Edits to a minibinder against ribonuclease VapC

The target is ribonuclease VapC from Actinomycetes.

Target sequence: MLVVDTNVLVYAAHVGSAHHAVTARWLEDTVKGPQVLAVPWVAALGFLRITTNPRVFAEPFTTDEALTALDAWLAHPGVTVPQPTTRHPQVLAGLLRESGTAGNLTTDAHIAALAVEHGAEVATFDRDFARFGVRVVVPGEG

Starting binder sequence: NSDDDEEIKKLERKIRKLENIIYLLKFRFGGYGKALKKILKKLKKGTPKSVKEVIKDLMKVIKKIGPKAALIAKLLEKVAQ

Computed backbone of the complex, before any changes:
Amino acid sequence: MLVVDTNVLVYAAHVGSAHHAVTARWLEDTVKGPQVLAVPWVAALGFLRITTNPRVFAEPFTTDEALTALDAWLAHPGVTVPQPTTRHPQVLAGLLRESGTAGNLTTDAHIAALAVEHGAEVATFDRDFARFGVRVVVPGEG
Amino acid sequence: NSDDDEEIKKLERKIRKLENIIYLLKFRFGGYGKALKKILKKLKKGTPKSVKEVIKDLMKVIKKIGPKAALIAKLLEKVAQ
């Protein structure tokens, strides 16, 4: 199982991104392979927020474009939405205490906690995810 | 002039939207991957003629896929306007 970060979804969908071609190909190859691709709702919501924001993109997605991309991913049989277990508050608290801060790391720690609970790796372009003791996969390379 | 610049920007927007549609179709409907890869290559030519051909080719692919592509079909209809 590979739990995706928000930046993977943004790059996969946004043609203007420097990482677009490698990320879109990686996403397609991953769902055809043996691994389940896990899209957490926090990453899906981050994708919707970022891609529709005119302060981030000169030509943002319309709401329909962003929702259609999300639907295409979630409808694929190789894609799942990872649910937190009853242990999630304890796992999340442990990760935040070990990193020494919450703040802007709260979303990352939540994604890392989901990966821990499911025995999964995190797919992201942010190598700092390794601070949570999870294995990081960067799309397009090891 | 400014009218030519606007037409170029309009064409570039269509190309980006069509490229996004192609990547969504390739992801969701892997059995059409070879056809969609050829369509993407045609789109990369970046001309008004190639864009019109790509729209027609995508409409044919979407028709073959059927109702599972309905949301993507709506996006393509908007780009075709």

All structures described here, and every gain, loss or lack of change, are computed predictions rather than measurements.

1. Y23F/L24F/F27Y, in binder helix 1, ranks far below the starting design, which remains the baseline. Position 23 trades target H20 for A12. The bulkier F24 gives up target T68 and reaches A13 and W73, while Y27 keeps the hydrophobic contacts of F27 and adds a backbone hydrogen bond to target H76. These contacts do not explain so large a drop.

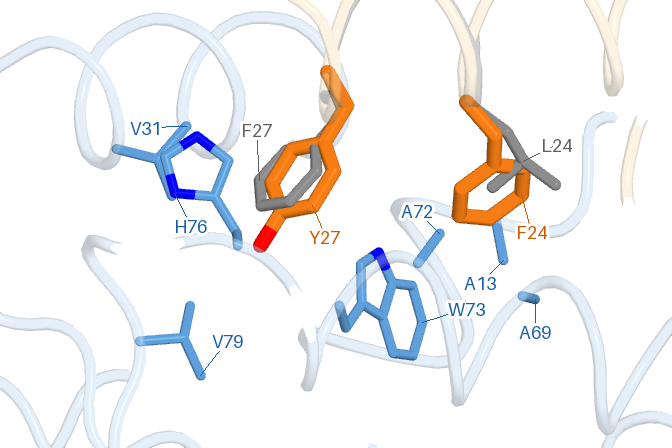
Binder edits F27Y and L24F near target V31, A69, A72, W73 and H76, with old side chains gray, new ones orange and target residues blue, as in all close-ups. In every panel, a dashed line is a polar contact in that particular model; the text goes by what most predictions agree on, which may be fewer bonds.

2. Y23F/L24M/L75F is predicted to destabilize the complex severely, and the binder can no longer be placed reliably. In the baseline, L24 in helix 1 and L75 in helix 4 lie along the target helix spanning D64 to A72, and both touch T68. A longer or bulkier side chain may fit poorly there, though the edits cannot be separated.

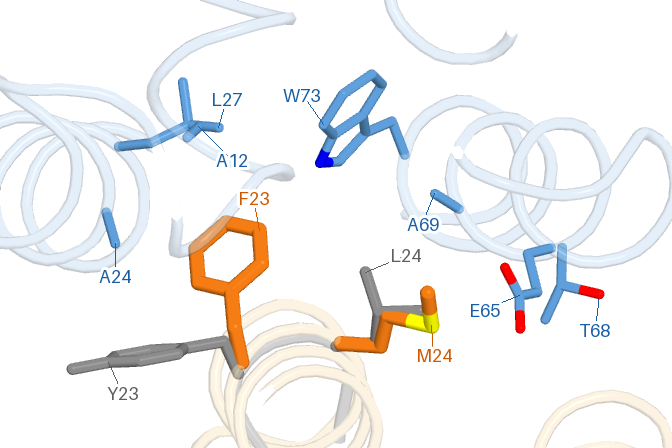
Binder edits Y23F and L24M near target A12, A24, T68, A69 and W73.

3. With K26Y/G30E/L75K, the design ranks much lower and its position on the target is uncertain. K26Y removes a salt bridge to target E28, and G30E adds an acid to a binder loop position with no steady contact. L75K offers target D64 and E65 a complementary charge, but sacrifices a leucine that rests against them and T68.

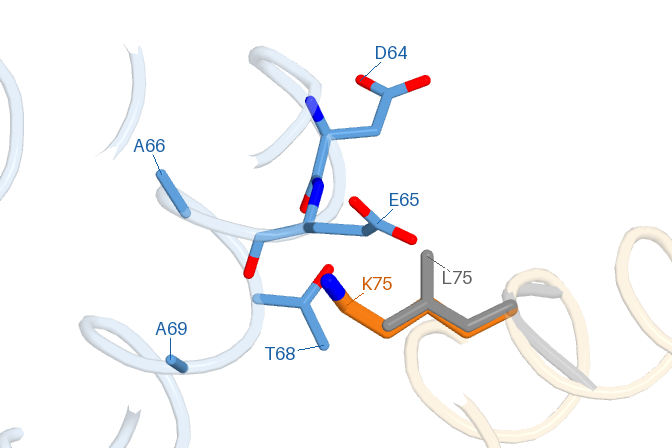
Binder edit L75K, overlaid on the earlier design's pose, near target D64, E65 and T68.

4. K26H/F27E/L71Q ranks far lower, with no dependable binding mode. Baseline F27 sits among target L27, V31, A72, W73 and H76, a largely nonpolar patch where a carboxylate is probably costly. The loss of the salt bridge to target E28, or of the contact between binder L71 and target D71, could also contribute.

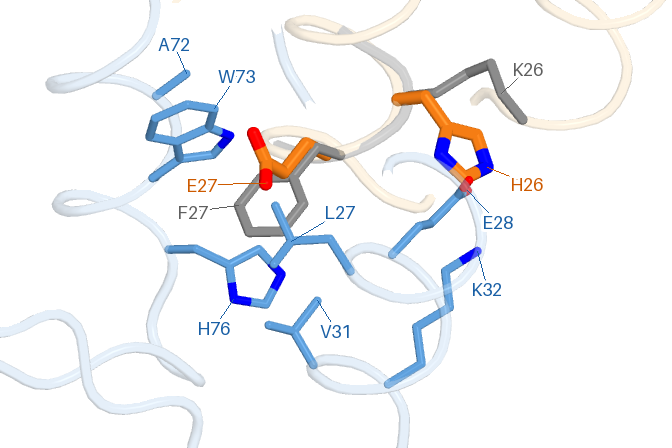
Binder edits F27E and K26H, overlaid on the earlier design's pose, near target L27, E28, V31 and W73.

5. I72M, in binder helix 4, is predicted to stabilize the complex and becomes the baseline. The isoleucine only grazes target T68, whereas the methionine grazes both T68 and A72. A longer, flexible side chain may fill the edge of the interface better, although such light contact explains little.

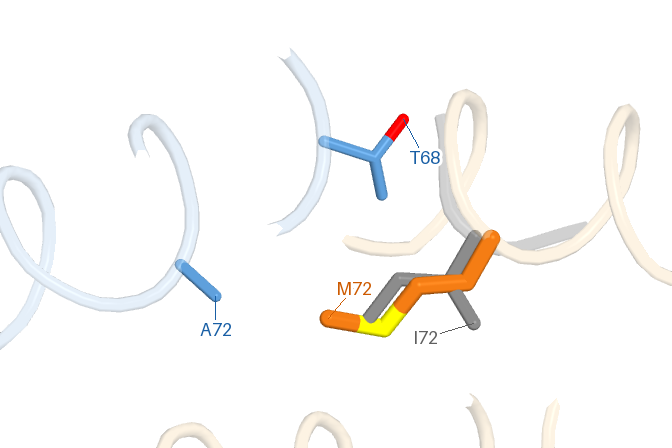
Binder edit I72M beside target T68 and A72.

6. E19F leaves the ranking essentially unchanged and is not kept. Both side chains lie against V15 in a target loop, so this helix 1 position appears to tolerate either an acid or an aromatic ring. Binder N20, Y23 and F27 gain contacts with target F61, V15 and E28, respectively, but N20 loses its hydrogen bond to the backbone of target A13.

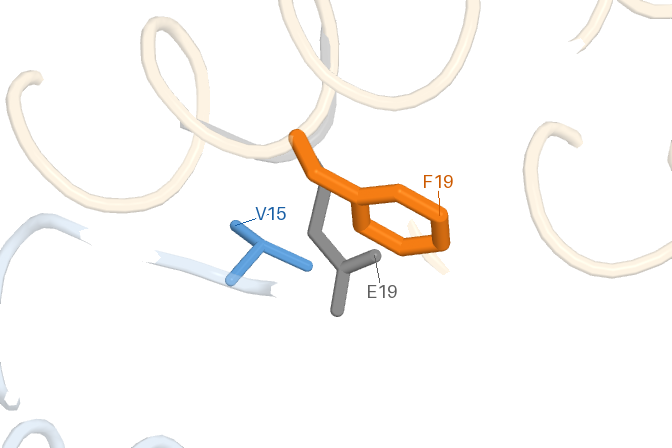
Binder edit E19F beside target V15.

7. Y23F/R28E/L75V is predicted to destabilize the complex strongly, leaving the binder's placement unresolved. R28E replaces a long, basic side chain lying across target A72 and A75 with a shorter acid, which may be repelled by the nearby target D71. Valine shortens the reach of position 75, and phenylalanine removes the hydroxyl at position 23.

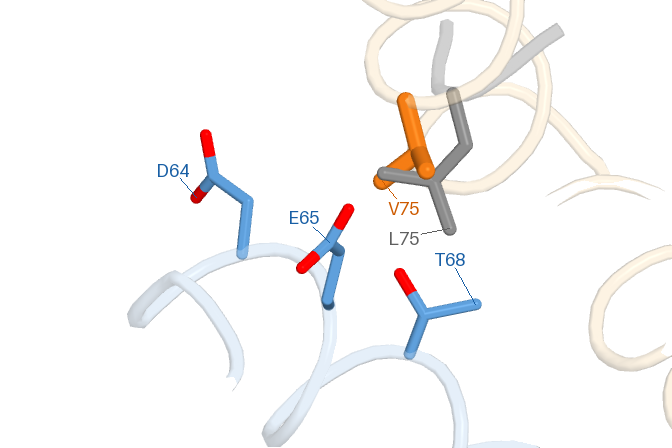
Binder edit L75V near target D64, E65 and T68.

8. N20A/F27Y/L71E falls far below the baseline in rank. Binder A20 loses the hydrogen bond to target A13 and only brushes V15. Binder E71 withdraws from target D71, consistent with repulsion between acids, and retains just a light touch on T68. Y27 forms a hydrogen bond to the backbone of target W73 but no longer reaches V79, and binder R28 loses target A72. The drop may reflect these losses together.

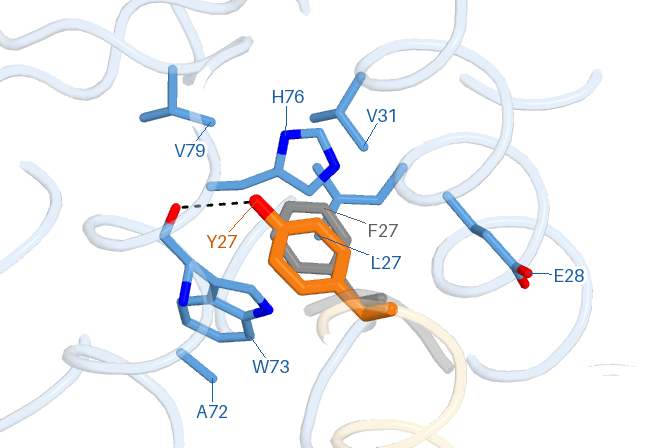
Binder edit F27Y among target L27, V31, A72, W73, H76 and V79.

9. R13E/K17N/L75H ranks much lower, and no trustworthy pose emerges. In the baseline, R13 and K17 of helix 1 form salt bridges with target E59 and E65. Reversing one charge and neutralizing the other plausibly weakens the match to this acidic surface, though the polar ring at position 75 may share responsibility.

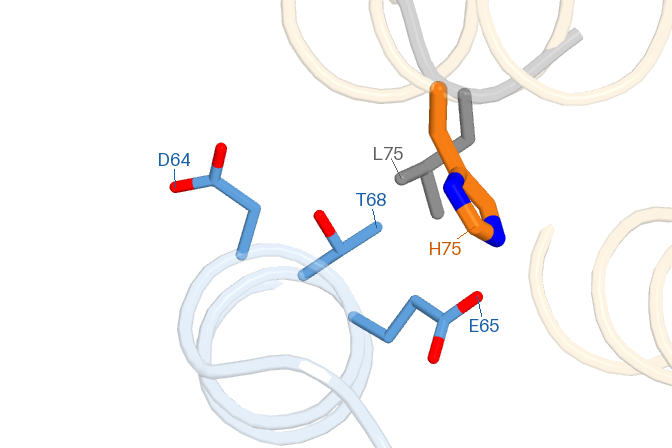
Binder edit L75H near target D64, E65 and T68.

10. R28H alone is predicted to destabilize the complex severely, and the binder loses its defined position. The arginine contacts target A72 and A75 without forming a salt bridge. Its long aliphatic stem may cover these small residues in a way that a short, rigid ring cannot, and its charge may suit the acidic surroundings.

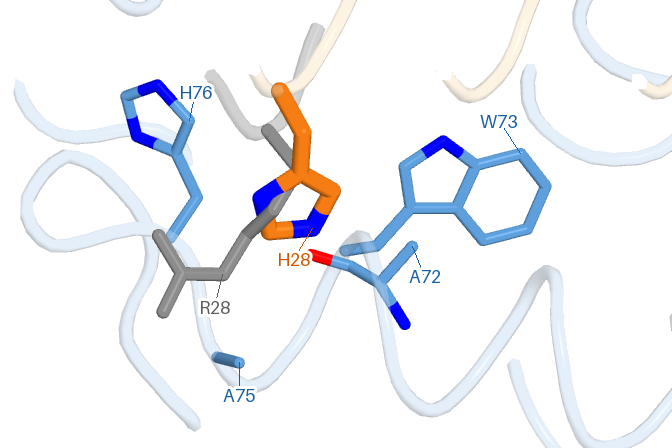
Binder edit R28H near target A72, W73, A75 and H76.

11. E19Q/F27Y/R28H also ranks far lower, with an uncertain pose. The edits neutralize the side chain beside target V15, add a hydroxyl at the patch around target W73, and remove the arginine over target A72 and A75. Since R28H causes a large drop by itself, the trial reveals little about its companions.

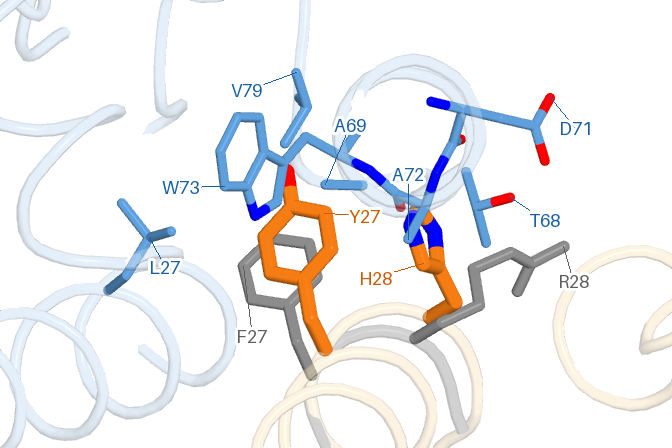
Binder edits F27Y and R28H, overlaid on the earlier design's pose, near target L27, D71, A72, W73 and V79.

12. For K17A/L24V/L75S, strong destabilization is predicted, and the modelled arrangement is unreliable. Every edit shortens a side chain facing the same target helix. Alanine cannot form the salt bridge to target E65, while valine and serine probably cover less of the surface around target T68 than the leucines do.

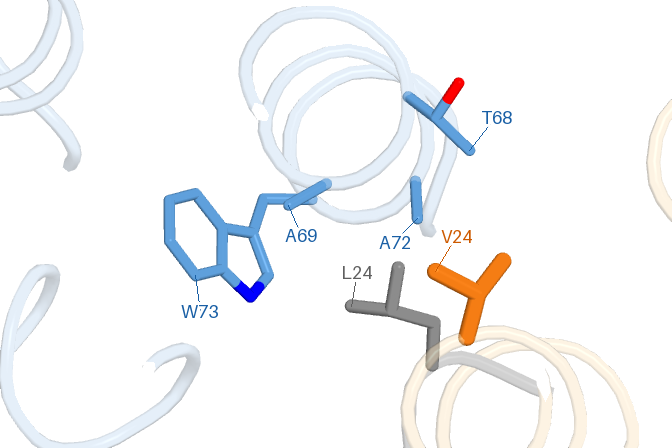
Binder edit L24V near target T68, A69, A72 and W73.

13. K17E/Y23L/F27L ranks far lower and yields no well-defined complex. K17E puts an acid opposite its former partner, target E65. The leucines remain hydrophobic but replace the rings that meet target H20 and A24 (position 23) and the W73 patch (position 27). Charge repulsion and poorer shape fit are both possible causes.

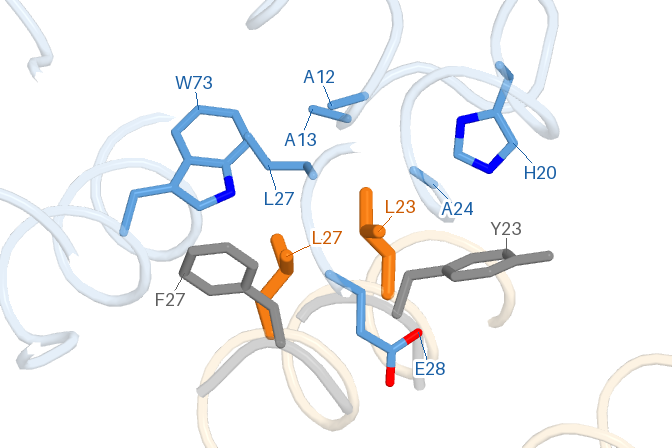
Binder edits F27L and Y23L near target H20, A24, L27 and W73.

14. R13K/N20F/K37D ranks higher and becomes the baseline, retaining I72M. In helix 1, F20 exchanges the asparagine's hydrogen bond to the backbone of target A13 for packing against A13, F61, E65 and A69. Binder Y23 gains contact with target A12 and a hydrogen bond to W73. K13 loses the salt bridge to target E59, and position 37 in helix 2 has no steady contact before or after. Burial of the new ring is the likeliest source of the gain, but N20F is not tested alone.

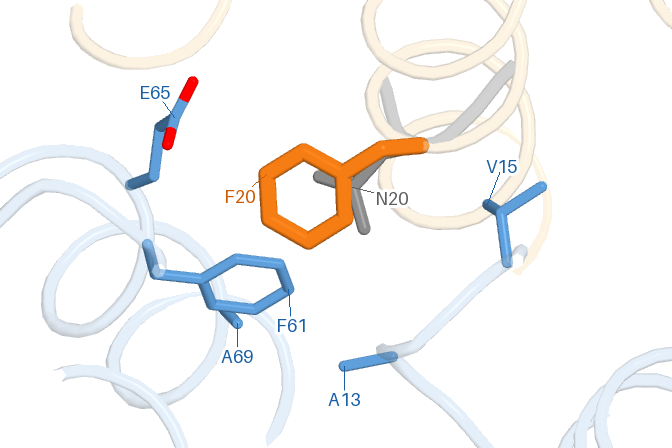
Binder edit N20F among target A13, V15, F61, E65 and A69.

15. F27Y/R28E/L75D is predicted to destabilize the new baseline greatly, and the binder finds no convincing placement. Acids replace the side chains that cover target A72 and A75 and adjoin target D64 and E65, so repulsion may compound lost packing. The effect of the tyrosine at the W73 patch cannot be separated from theirs.

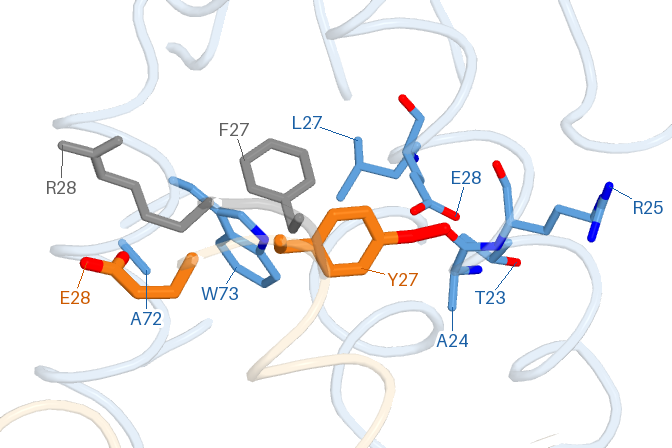
Binder edits F27Y and R28E near target L27, E28, A72 and W73.

16. K13S/F27M/G30M ranks far below the baseline. New contacts appear: S13 forms a hydrogen bond with target E59, M30 reaches target K32, and M27 makes a backbone hydrogen bond to target H76. However, position 27 stops packing against target V31 and H76, and binder L24 loses target A72. Peripheral additions may not make up for looser central packing.

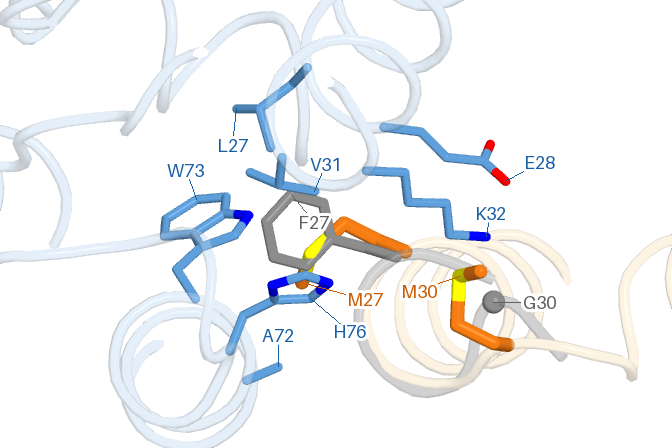
Binder edits F27M and G30M near target L27, V31, K32, W73 and H76.

17. Y23A has a roughly neutral predicted effect and is not carried forward. The tyrosine rests against target A12, H20 and A24 and forms a hydrogen bond with W73, whereas alanine only skims H20. Those interactions evidently add little net benefit in this baseline, a reminder that a well-connected residue need not be essential.

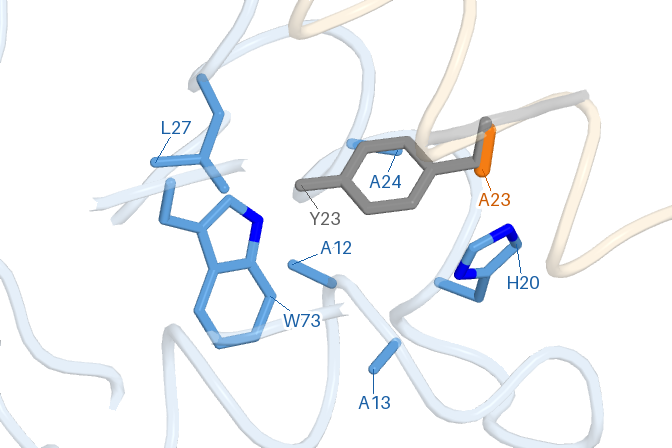
Binder edit Y23A near target A12, H20, A24 and W73.

The best design is the baseline from trial 14. It carries R13K/N20F/K37D/I72M, ranks far higher than the starting design, and has a confidently predicted interface.

Final binder sequence: NSDDDEEIKKLEKKIRKLEFIIYLLKFRFGGYGKALDKILKKLKKGTPKSVKEVIKDLMKVIKKIGPKAALMAKLLEKVAQ

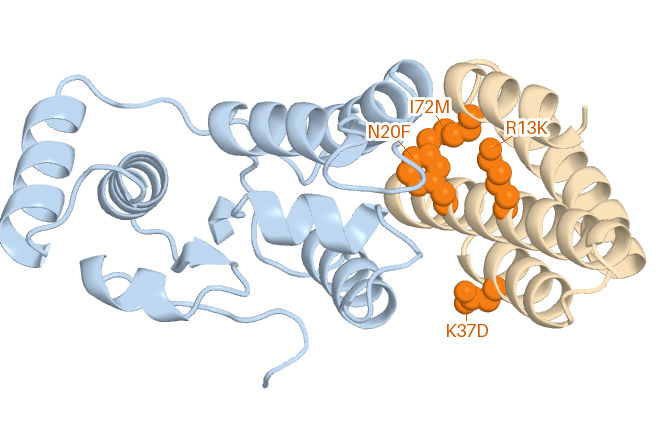
The whole final complex, with the target pale blue, the binder pale orange and side chains that differ from the start as orange spheres.

The predictions favor a hydrophobic face on binder helix 1, with F20 against target A13, F61 and A69, L24 over target T68, A69 and A72, and F27 in the patch around target V31 and W73. R28, across target A72 and A75, has the most direct support, since replacing it with histidine is enough to cause a large drop. In helix 4, L71 and L75 cover the target surface around T68, and methionine is preferred to isoleucine at position 72.

Around this core, basic side chains match the target's acids: binder R16 pairs with E59, K17 with E65, K26 with E28, and K78 with D64. The arginine at binder position 13 appears dispensable, and positions 19 and 23 tolerate phenylalanine and alanine, respectively.

The predictions disfavor variants that place acids at binder positions 17, 27, 28, 71 or 75, or that replace L24, F27 or L75, even conservatively. Those edits occur only in combinations, so the caution at any one position remains an inference.